The target is holo-[acyl-carrier-protein] synthase from Opitutae.

Target sequence: MNIRLEEGGFVLGVGTDLVDVERIRASHQRHGERFLDRVFTAVEQAYCLDHRNPYPHLAARFAAKEALSKAFSTGIGAEFAFTSLSVEHGERSQPLARLDAKGQALLEAVGGTNVLLSLTHTSTLAQAFVLIVRRPG

Starting nanobody, numbered sequentially: EVQLLESGGGLVQPGGSLRLSCAASGRTISNYFTAWFRQAPGKERELVSEIGDNGKLKYADSVKGRFTISRDNSKNTLYLQMNSLKPEDTAVYYCNAVRLTSGFDLDYWGQGTLVTVSS

This is the structural model for those sequences.
């Protein structure tokens, strides 16, 4: 479910992250499939690897996980792992955040109801922007 | 900077047990991917077991049911309990800790501890 901006709400956290695409390619080359499995869910891997060049898409999702960890102020670790966020898509192909049990518990603990994502990339750089929001009502 | 120091290796008979320890210093490793690798003479280094940042455990097929990985965050120490040891388990065992960041990988290795399974 996606929050529309005109409905209002409280911003509880913000995070952003910027990732060089080559940094992701290098990590994949160094660690092999373990890199992919450490960072990305099966859904994310399926989506990204279906592209001719998967690395901008993988980099954007790496950035999204880091950005959300910053928005929660936890960083990546025991409370919020790389795979605690899965970037999925809605009916209009918009990126949607799906959280695992740890991520959902953390969202509820901070009083949030939703996570909003925006992802962008060039051939060399990827960025994610993340908001934690509480819907009115 | 993380420094990793393995201990607990040695000579053991087939069917025996050993417990390896990897003491980390410099920084806590609780949010790292931490693992044991091994390298037998003339062979490539291979993953034995790993604890991920999410707490998931992985084991190589050759050690499932015989080896148990664990981590004590209060002691900043990774362990490998090795039971029912076989001659094919003879190798240098290495502790590994990896943290993935936006800019680079932090990838630390110990110097290794030798395990010899022989009668």
């Amino acid at each position: 479910m996606n929050i529309r901006l005109e409905e209002g709400g409280f911003v509880l956290g913000v995070g952003t992250d910027l990732v060089d695409v080559e940094r992701i390619r290098a990590s994949h080359q160094r660690h092999g499939e373990r890199f992919l499995d450490r960072v990305f869910t099966a859904v994310e891997q399926a989506y990204c690897l279906d592209h001719r060049n998967p690395y901008p898409h993988l980099a954007a999702r790496f950035a999204a996980k880091e950005a959300l960890s910053k928005a929660f102020s936890t960083g990546i670790g025991a409370e919020f792992a790389f795979t605690s966020l899965s970037v999925e898509h809605g009916e209009r192909s918009q990126p949607l955040a799906r959280l695992d049990a740890k991520g959902q518990a953390l969202l509820e603990a901070v009083g949030g109801t939703n996570v909003l994502l925006s992802l962008t990339h060039t051939s060399t750089l990827a960025q994610a922007f993340v908001l934690i929001v509480r819907r009115p009502g | 900077e993380v420094q990793l120091l393995e201990s607990g290796g040695g000579l053991v008979q087939p069917g025996g047990s050993l417990r390896l320890s990897c003491a980390a210093s410099g920084r806590t490793i609780s949010n790292y991917f931490t693992a044991w690798f091994r390298q037998a003479p003339g062979k490539e280094r291979e993953l034995v077991s790993e604890i991920g940042d999410n707490g998931k455990l992985k084991y190589a097929d050759s050690v499932k049911g015989r080896f148990t990985i664990s981590r004590d965050n209060s002691k900043n120490t990774l362990y490998l309990q090795m039971n029912s040891l076989k001659p094919e388990d003879t190798a240098v065992y290495y502790c590994n800790a990896v943290r993935l960041t936006s800019g680079f990988d932090l990838d630390y290795w110990g110097q290794g501890t030798l395990v010899t399974v022989s009668s």

All structures and changes in binding described here are computed predictions, and none has been confirmed by measurement.

## Variant 1: positions 58 and 104

When introduced into this binder, lysine 58 to isoleucine and phenylalanine 104 to glycine are predicted to improve binding. In CDR2, Lys58 only grazes the target's Asp37, and isoleucine makes no lasting contact. In CDR3, residue 104 hydrogen-bonds to the target's Arg23 through its backbone, so the bond survives removal of the ring.

Elsewhere, the binder's Leu47 settles against the target's Arg34, and its Glu50 gains a salt bridge to the same arginine. These contacts may explain the gain, though neither edit can be credited alone. This variant becomes the parent sequence.

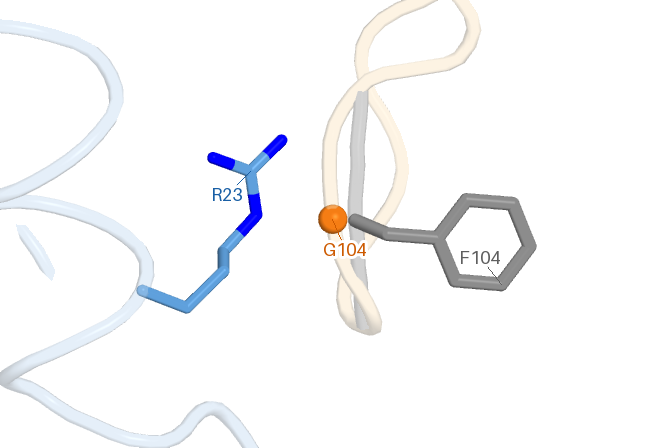
Phenylalanine 104 to glycine beside the target's Arg23, with the old side chain in gray, the new in orange and target residues in blue. Each close-up shows one of several predicted models, with close polar atoms joined by dashes; the discussion ignores those that don't recur across predictions.

## Variant 2: positions 53 and 104

With aspartate 53 to lysine and glycine 104 to tyrosine, the binder is expected to bind far less tightly. No reliable bound structure emerges. In the parent sequence, Asp53 of CDR2 rests against the target's Ala81 and hydrogen-bonds to the backbone of Phe82, a role probably unsuited to a long, positive lysine. Tyrosine may contribute, although the starting design accommodates a ring at 104. Both edits are dropped.

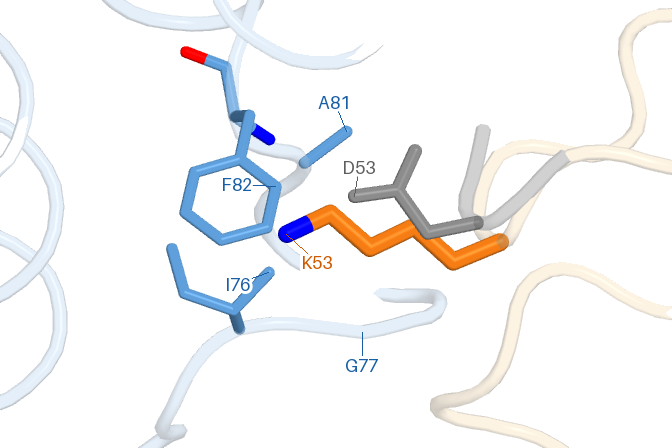
Aspartate 53 to lysine, laid onto the parent's pose, near the target's Ile76, Gly77, Ala81 and Phe82.

## Variant 3: positions 33 and 105

Grafting phenylalanine 33 to leucine and aspartate 105 to isoleucine onto the parent sequence greatly loosens its predicted grip. The complex cannot be modelled with confidence. Phe33 of CDR1 ordinarily lies against the target's Arg38 and Phe82, while Asp105 of CDR3 forms a salt bridge with Arg23 and hydrogen bonds with Ser27 and His31. Isoleucine can supply none of these polar interactions, and leucine lacks the flat aromatic face, so either loss could be responsible. The parent sequence stands.

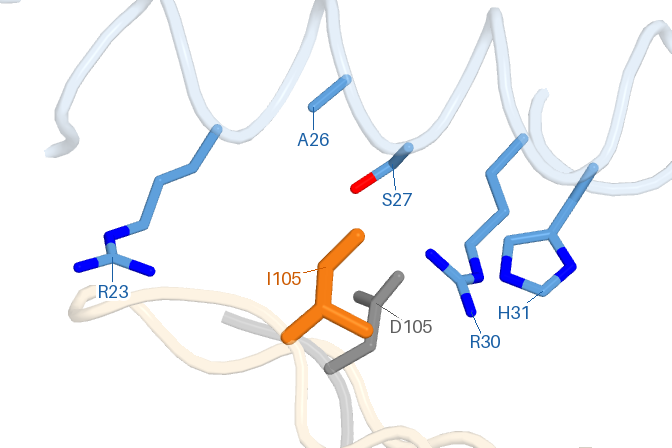
Aspartate 105 to isoleucine among the target's Arg23, Ser27, Arg30 and His31.

## Variant 4: positions 98 and 103

Adding valine 98 to leucine and glycine 103 to glutamate, both in CDR3, should make binding tighter. Valine scarcely reaches the target's His31 and Arg38, whereas leucine, one carbon longer, sits against both. Residue 103 only skims the target's Arg23 before and after. Better packing is the likelier explanation, although an added negative charge may also suit this arginine-rich surface. Both edits are carried forward.

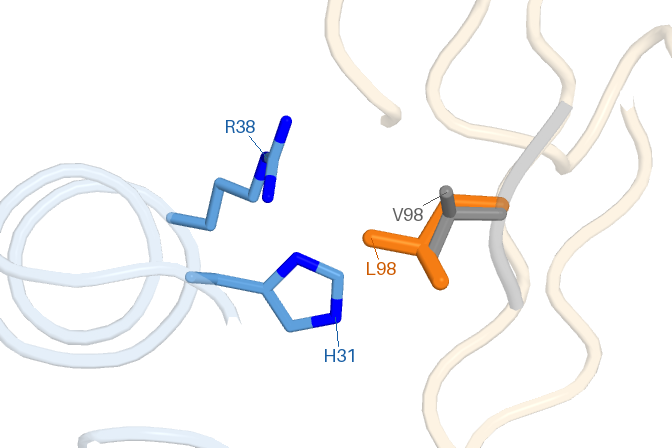
Valine 98 to leucine beside the target's His31 and Arg38.

## Variant 5: positions 54 and 101

For asparagine 54 to aspartate with threonine 101 to glutamate, the predicted consequence is much weaker binding. The variant finds no dependable placement. In the parent sequence, Asn54 of CDR2 hydrogen-bonds to the target's Thr83 and, through its backbone, to Lys102; the backbone of Thr101 in CDR3 bonds to the target's Arg23. Aspartate removes a side-chain hydrogen-bond donor, and glutamate may bring a negative charge too near the target's Glu66. Neither edit is kept.

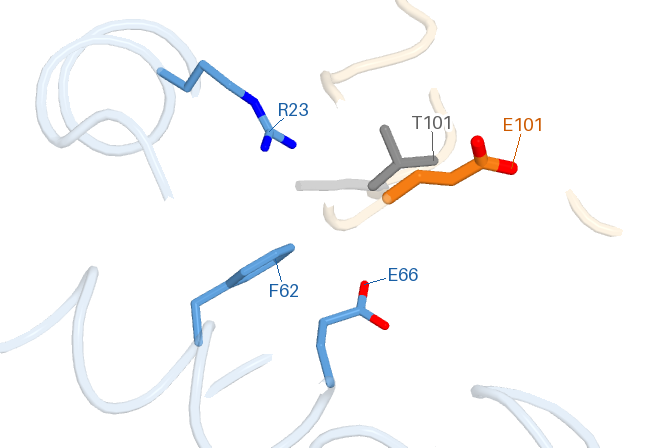
Threonine 101 to glutamate near the target's Arg23, Phe62 and Glu66.

## Variant 6: positions 30 and 100

When introduced together, serine 30 to arginine and leucine 100 to phenylalanine are predicted to improve binding. Residue 30, in CDR1, makes no persistent contact in either form. Leu100 of CDR3 lies among the target's Phe35, Arg38, Phe62 and Phe82. Phenylalanine keeps the aromatic neighbours and exchanges Arg38 for His31 and Val39, suggesting that a ring fills this largely hydrophobic pocket better.

Nearby, the binder's Leu98 shifts from Arg38 to Arg34 of the target, which also gains a contact with framework Phe37 and a hydrogen bond from the binder's Asn96. This variant becomes the parent sequence.

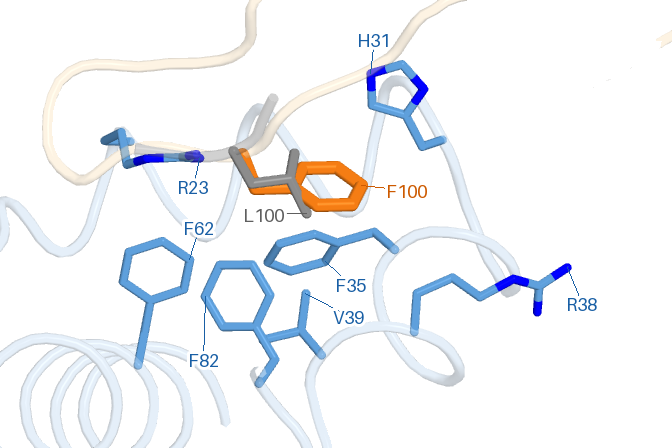
Leucine 100 to phenylalanine among the target's His31, Phe35, Arg38, Val39, Phe62 and Phe82.

## Variant 7: positions 101 and 102

With threonine 101 to serine and serine 102 to threonine, the modelled binder appears to bind about as tightly. Residue 101 keeps its backbone bond to the target's Arg23, and residue 102 keeps its hydrogen bond to the target's Asp17. Thr102 also nestles against Asp17 and Val19 and adds a backbone bond to Arg23, without evident net benefit. Small hydroxyl side chains seem interchangeable here, and the parent sequence is retained.

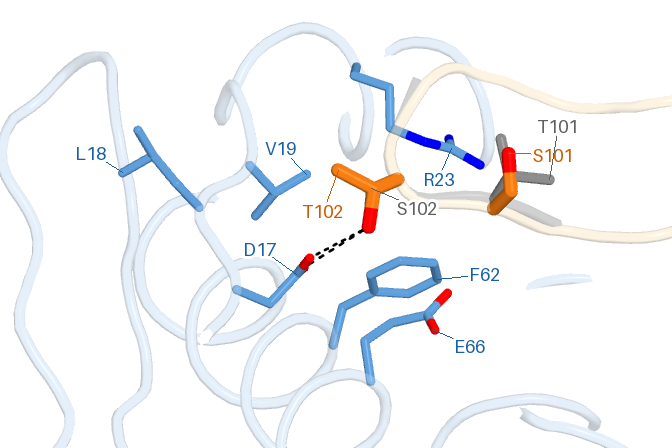
Threonine 101 to serine and serine 102 to threonine near the target's Asp17, Val19 and Arg23.

## Variant 8: positions 33 and 98

Grafting phenylalanine 33 to threonine and leucine 98 to phenylalanine onto the parent sequence sharply loosens its computed grip. Thr33 hydrogen-bonds to the target's Arg38 but gives up the ring's packing against Arg38 and Phe82. Phe98, perhaps too bulky, loses leucine's contacts with the target's His31 and Arg34.

The binder's Asp53 also lets go of Ala81 and Phe82, and its Phe37 leaves Arg34. A new contact between Phe100 and the target's Ser27 evidently cannot compensate. Both edits are discarded.

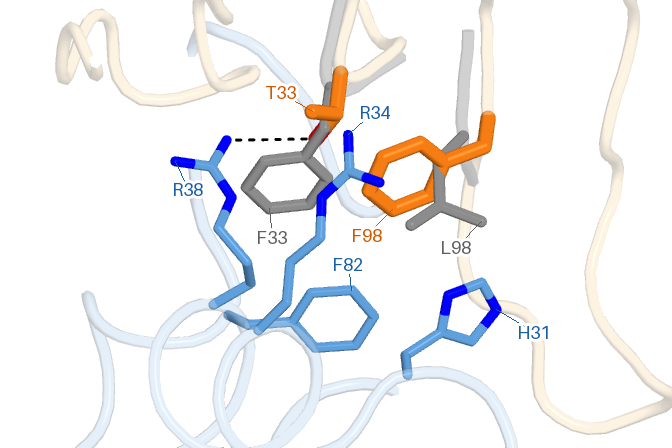
Phenylalanine 33 to threonine and leucine 98 to phenylalanine, with the target's His31, Arg34, Arg38 and Phe82.

## Variant 9: positions 31 and 107

Adding asparagine 31 to tyrosine and aspartate 107 to glycine should make binding weaker. In CDR1, tyrosine touches the target's Gly77 just as asparagine does. In CDR3, glycine loses aspartate's glancing contacts with the target's Arg30 and His31, while the binder's Asp105 gains a salt bridge to Arg30. The contacts do not readily explain the decline, though losing a negative charge near arginine may matter. The parent sequence stays.

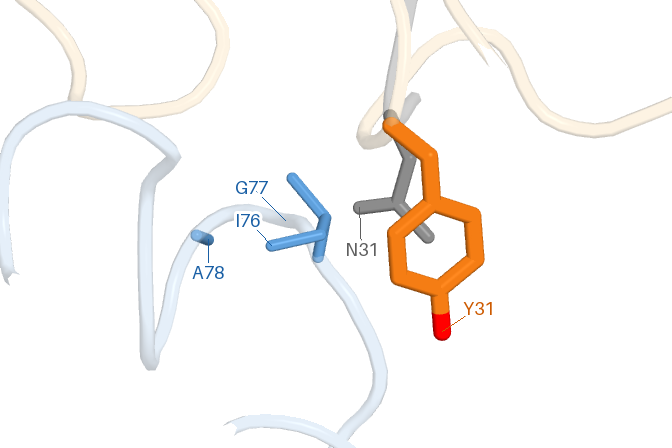
Asparagine 31 to tyrosine beside the target's Ile76, Gly77 and Ala78.

## Variant 10: positions 50 and 100

For glutamate 50 to isoleucine with phenylalanine 100 to valine, the prediction is that binding worsens greatly. No trustworthy arrangement of the complex is found. Isoleucine cannot reproduce the salt bridges from Glu50, in CDR2, to the target's Arg34 and Arg38. Valine is smaller than either residue previously at 100 and probably leaves the aromatic pocket underfilled. Neither edit is adopted.

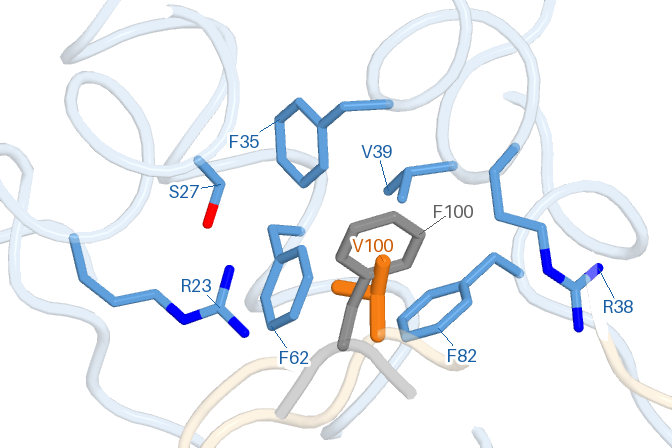
Phenylalanine 100 to valine among the target's Phe35, Val39, Phe62 and Phe82.

## Variant 11: positions 33 and 102

When introduced into the parent sequence, phenylalanine 33 to valine and serine 102 to leucine are predicted to impair binding severely. Val33 still meets the target's Arg38 but not Phe82, and the binder's Asp53 again disengages from Ala81 and Phe82. Leu102 trades the hydrogen bond to the target's Asp17 for packing against Asp17, Val19, Phe62 and Glu66.

New backbone bonds, from Leu102 to Arg23 and from the binder's Lys56 to Arg38, do not make up the difference. Covering carboxylates with a hydrocarbon side chain may itself be costly. Both edits are dropped.

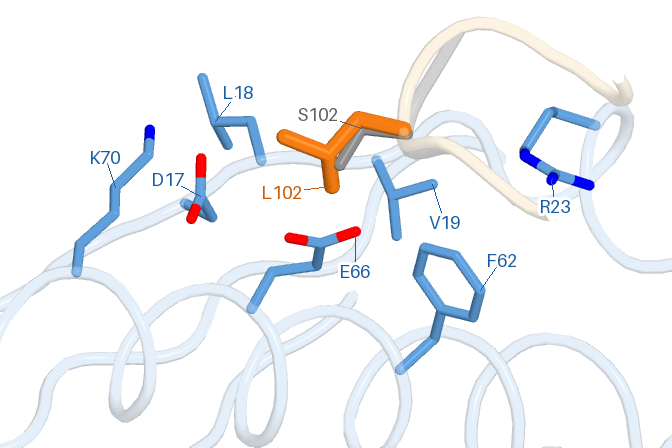
Serine 102 to leucine near the target's Asp17, Val19, Phe62 and Glu66.

## Variant 12: positions 33 and 35

With phenylalanine 33 to tyrosine and alanine 35 to glutamine, both in CDR1, the binder is expected to bind far less tightly. Tyr33 stays against the target's Arg38 and hydrogen-bonds to its backbone, but loses Phe82. Gln35 hydrogen-bonds to the target's Arg34, which alanine only brushes.

Meanwhile, the binder's Phe37 parts from Arg34, Asp53 from the Phe82 backbone, and Asn54 from Ala81. The new bonds seem to come at the expense of the surrounding fit, and the parent sequence stands.

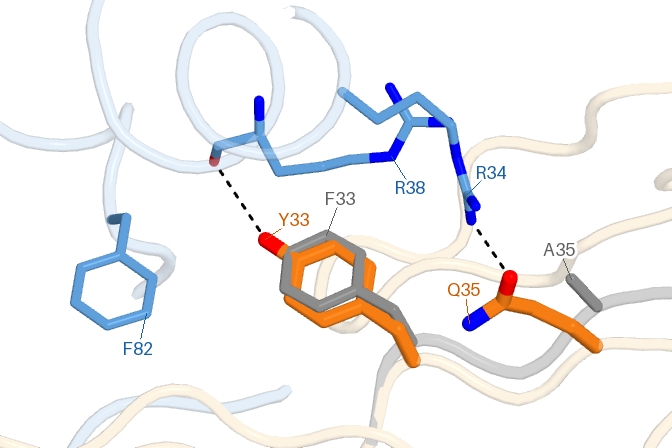
Phenylalanine 33 to tyrosine and alanine 35 to glutamine beside the target's Arg34, Arg38 and Phe82.

## Variant 13: positions 55 and 107

Grafting glycine 55 to aspartate and aspartate 107 to leucine onto the parent sequence loosens its predicted grip. Residue 55, in CDR2, has no sustained target contact in either form, and Leu107 keeps only a faint touch on the target's His31. These small changes leave the result unexplained. Glycine's flexibility may help the CDR2 turn, or the charge at 107 may attract the target's Arg30 from a distance. Neither edit is kept.

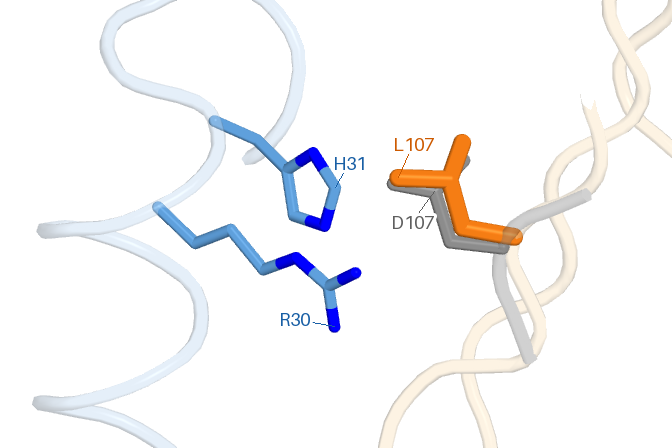
Aspartate 107 to leucine near the target's Arg30 and His31.

## Variant 14: positions 50 and 102

Adding glutamate 50 to leucine and serine 102 to aspartate should make binding much weaker. Leu50 hardly meets the target's Arg34 and Arg38, and both salt bridges vanish. Asp102 presses a negative charge against the target's Asp17, replacing a hydrogen bond with likely repulsion. The binder's Phe37 and Asp53 also lose their hold on Arg34 and on Ala81 and Phe82, respectively. Both edits are discarded.

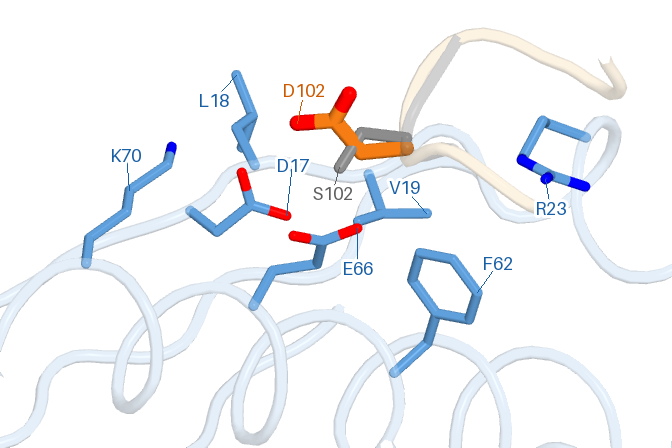
Serine 102 to aspartate near the target's Asp17, Val19 and Glu66.

## Variant 15: positions 33 and 107

For phenylalanine 33 to tyrosine with aspartate 107 to tyrosine, the computed consequence is far poorer binding. Tyr107 gains packing against the target's Arg30 but gives up the negative charge. Tyr33 again bonds to the target's Arg38 backbone and loses Phe82, while the binder's Asp53 and Asn54 lose contacts around Ala81 and Phe82. This recurrence with a different accompanying edit suggests that the added hydroxyl unsettles the region. The parent sequence is unchanged.

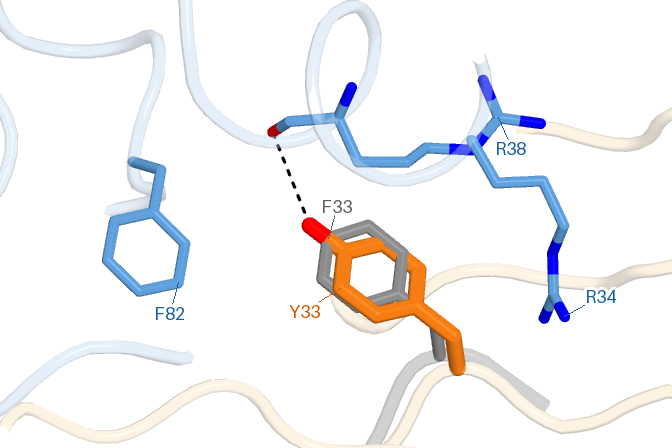
Phenylalanine 33 to tyrosine with the target's Arg34, Arg38 and Phe82.

## Variant 16: positions 58 and 96

When introduced together, isoleucine 58 to glutamate and asparagine 96 to glycine are predicted to impair binding. Glu58 loses isoleucine's slight contact with the target's Arg38 and forms no salt bridge. In CDR3, Gly96 cannot keep the hydrogen bond to the target's Arg34, and the binder's Leu98 slips off that arginine too. A weaker hold on Arg34 is the plausible cause. Neither edit is adopted.

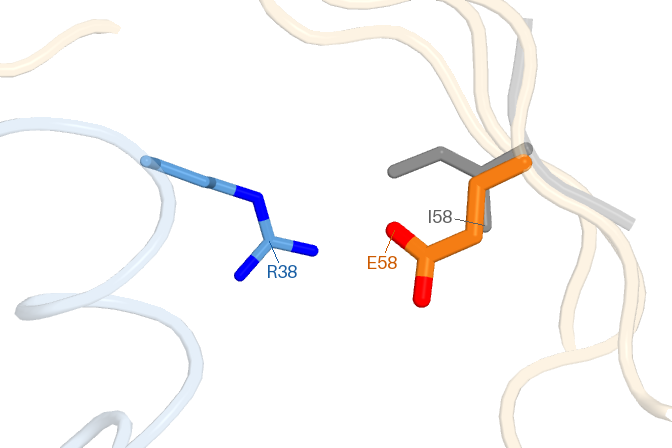
Isoleucine 58 to glutamate near the target's Arg38.

## The resulting design

The best design is variant 6, which carries Arg30, Ile58, Leu98, Phe100, Glu103 and Gly104. It is predicted to bind far better than the starting nanobody, through a confidently modelled interface.

Final sequence: EVQLLESGGGLVQPGGSLRLSCAASGRTIRNYFTAWFRQAPGKERELVSEIGDNGKLIYADSVKGRFTISRDNSKNTLYLQMNSLKPEDTAVYYCNALRFTSEGDLDYWGQGTLVTVSS

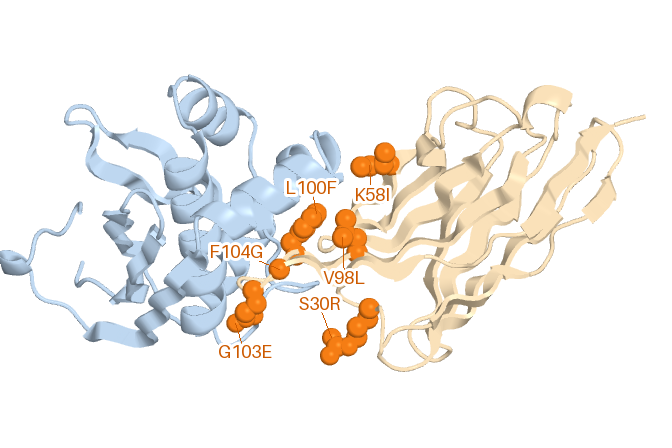
The final complex, with the target in pale blue, the binder in pale orange and side chains that differ from the start as orange spheres.

## What the target wants

Because the edits come in pairs, each position's role is inferred. The predictions favor a hydrophobic core: phenylalanine at binder position 100 among the target's Phe35, Val39, Phe62 and Phe82, leucine at 98 against His31 and Arg34, and phenylalanine at 33 spanning Arg38 and Phe82. Every variant that replaces Phe33 fares much worse, even with tyrosine.

Around this core, they favor carboxylates facing arginines: the binder's Glu50 for Arg34 and Arg38, Asp105 for Arg23, and more tentatively Asp107 near Arg30. The binder's Asn96 and Phe37 help hold Arg34, while its Asp53 and Asn54 secure the region around Ala81. Positions 101 and 102 suit serine or threonine, with the hydroxyl at 102 bonding to the target's Asp17, and glycine suffices for the backbone bond at 104.

The predictions disfavor hydrocarbon replacements for these carboxylates, lysine at 53, a ring at 98, a small residue at 100, acidic residues at 101 or 102, and leucine at 102. Above all, they discourage gaining a new contact at the cost of the fit around the target's Arg34 and Phe82.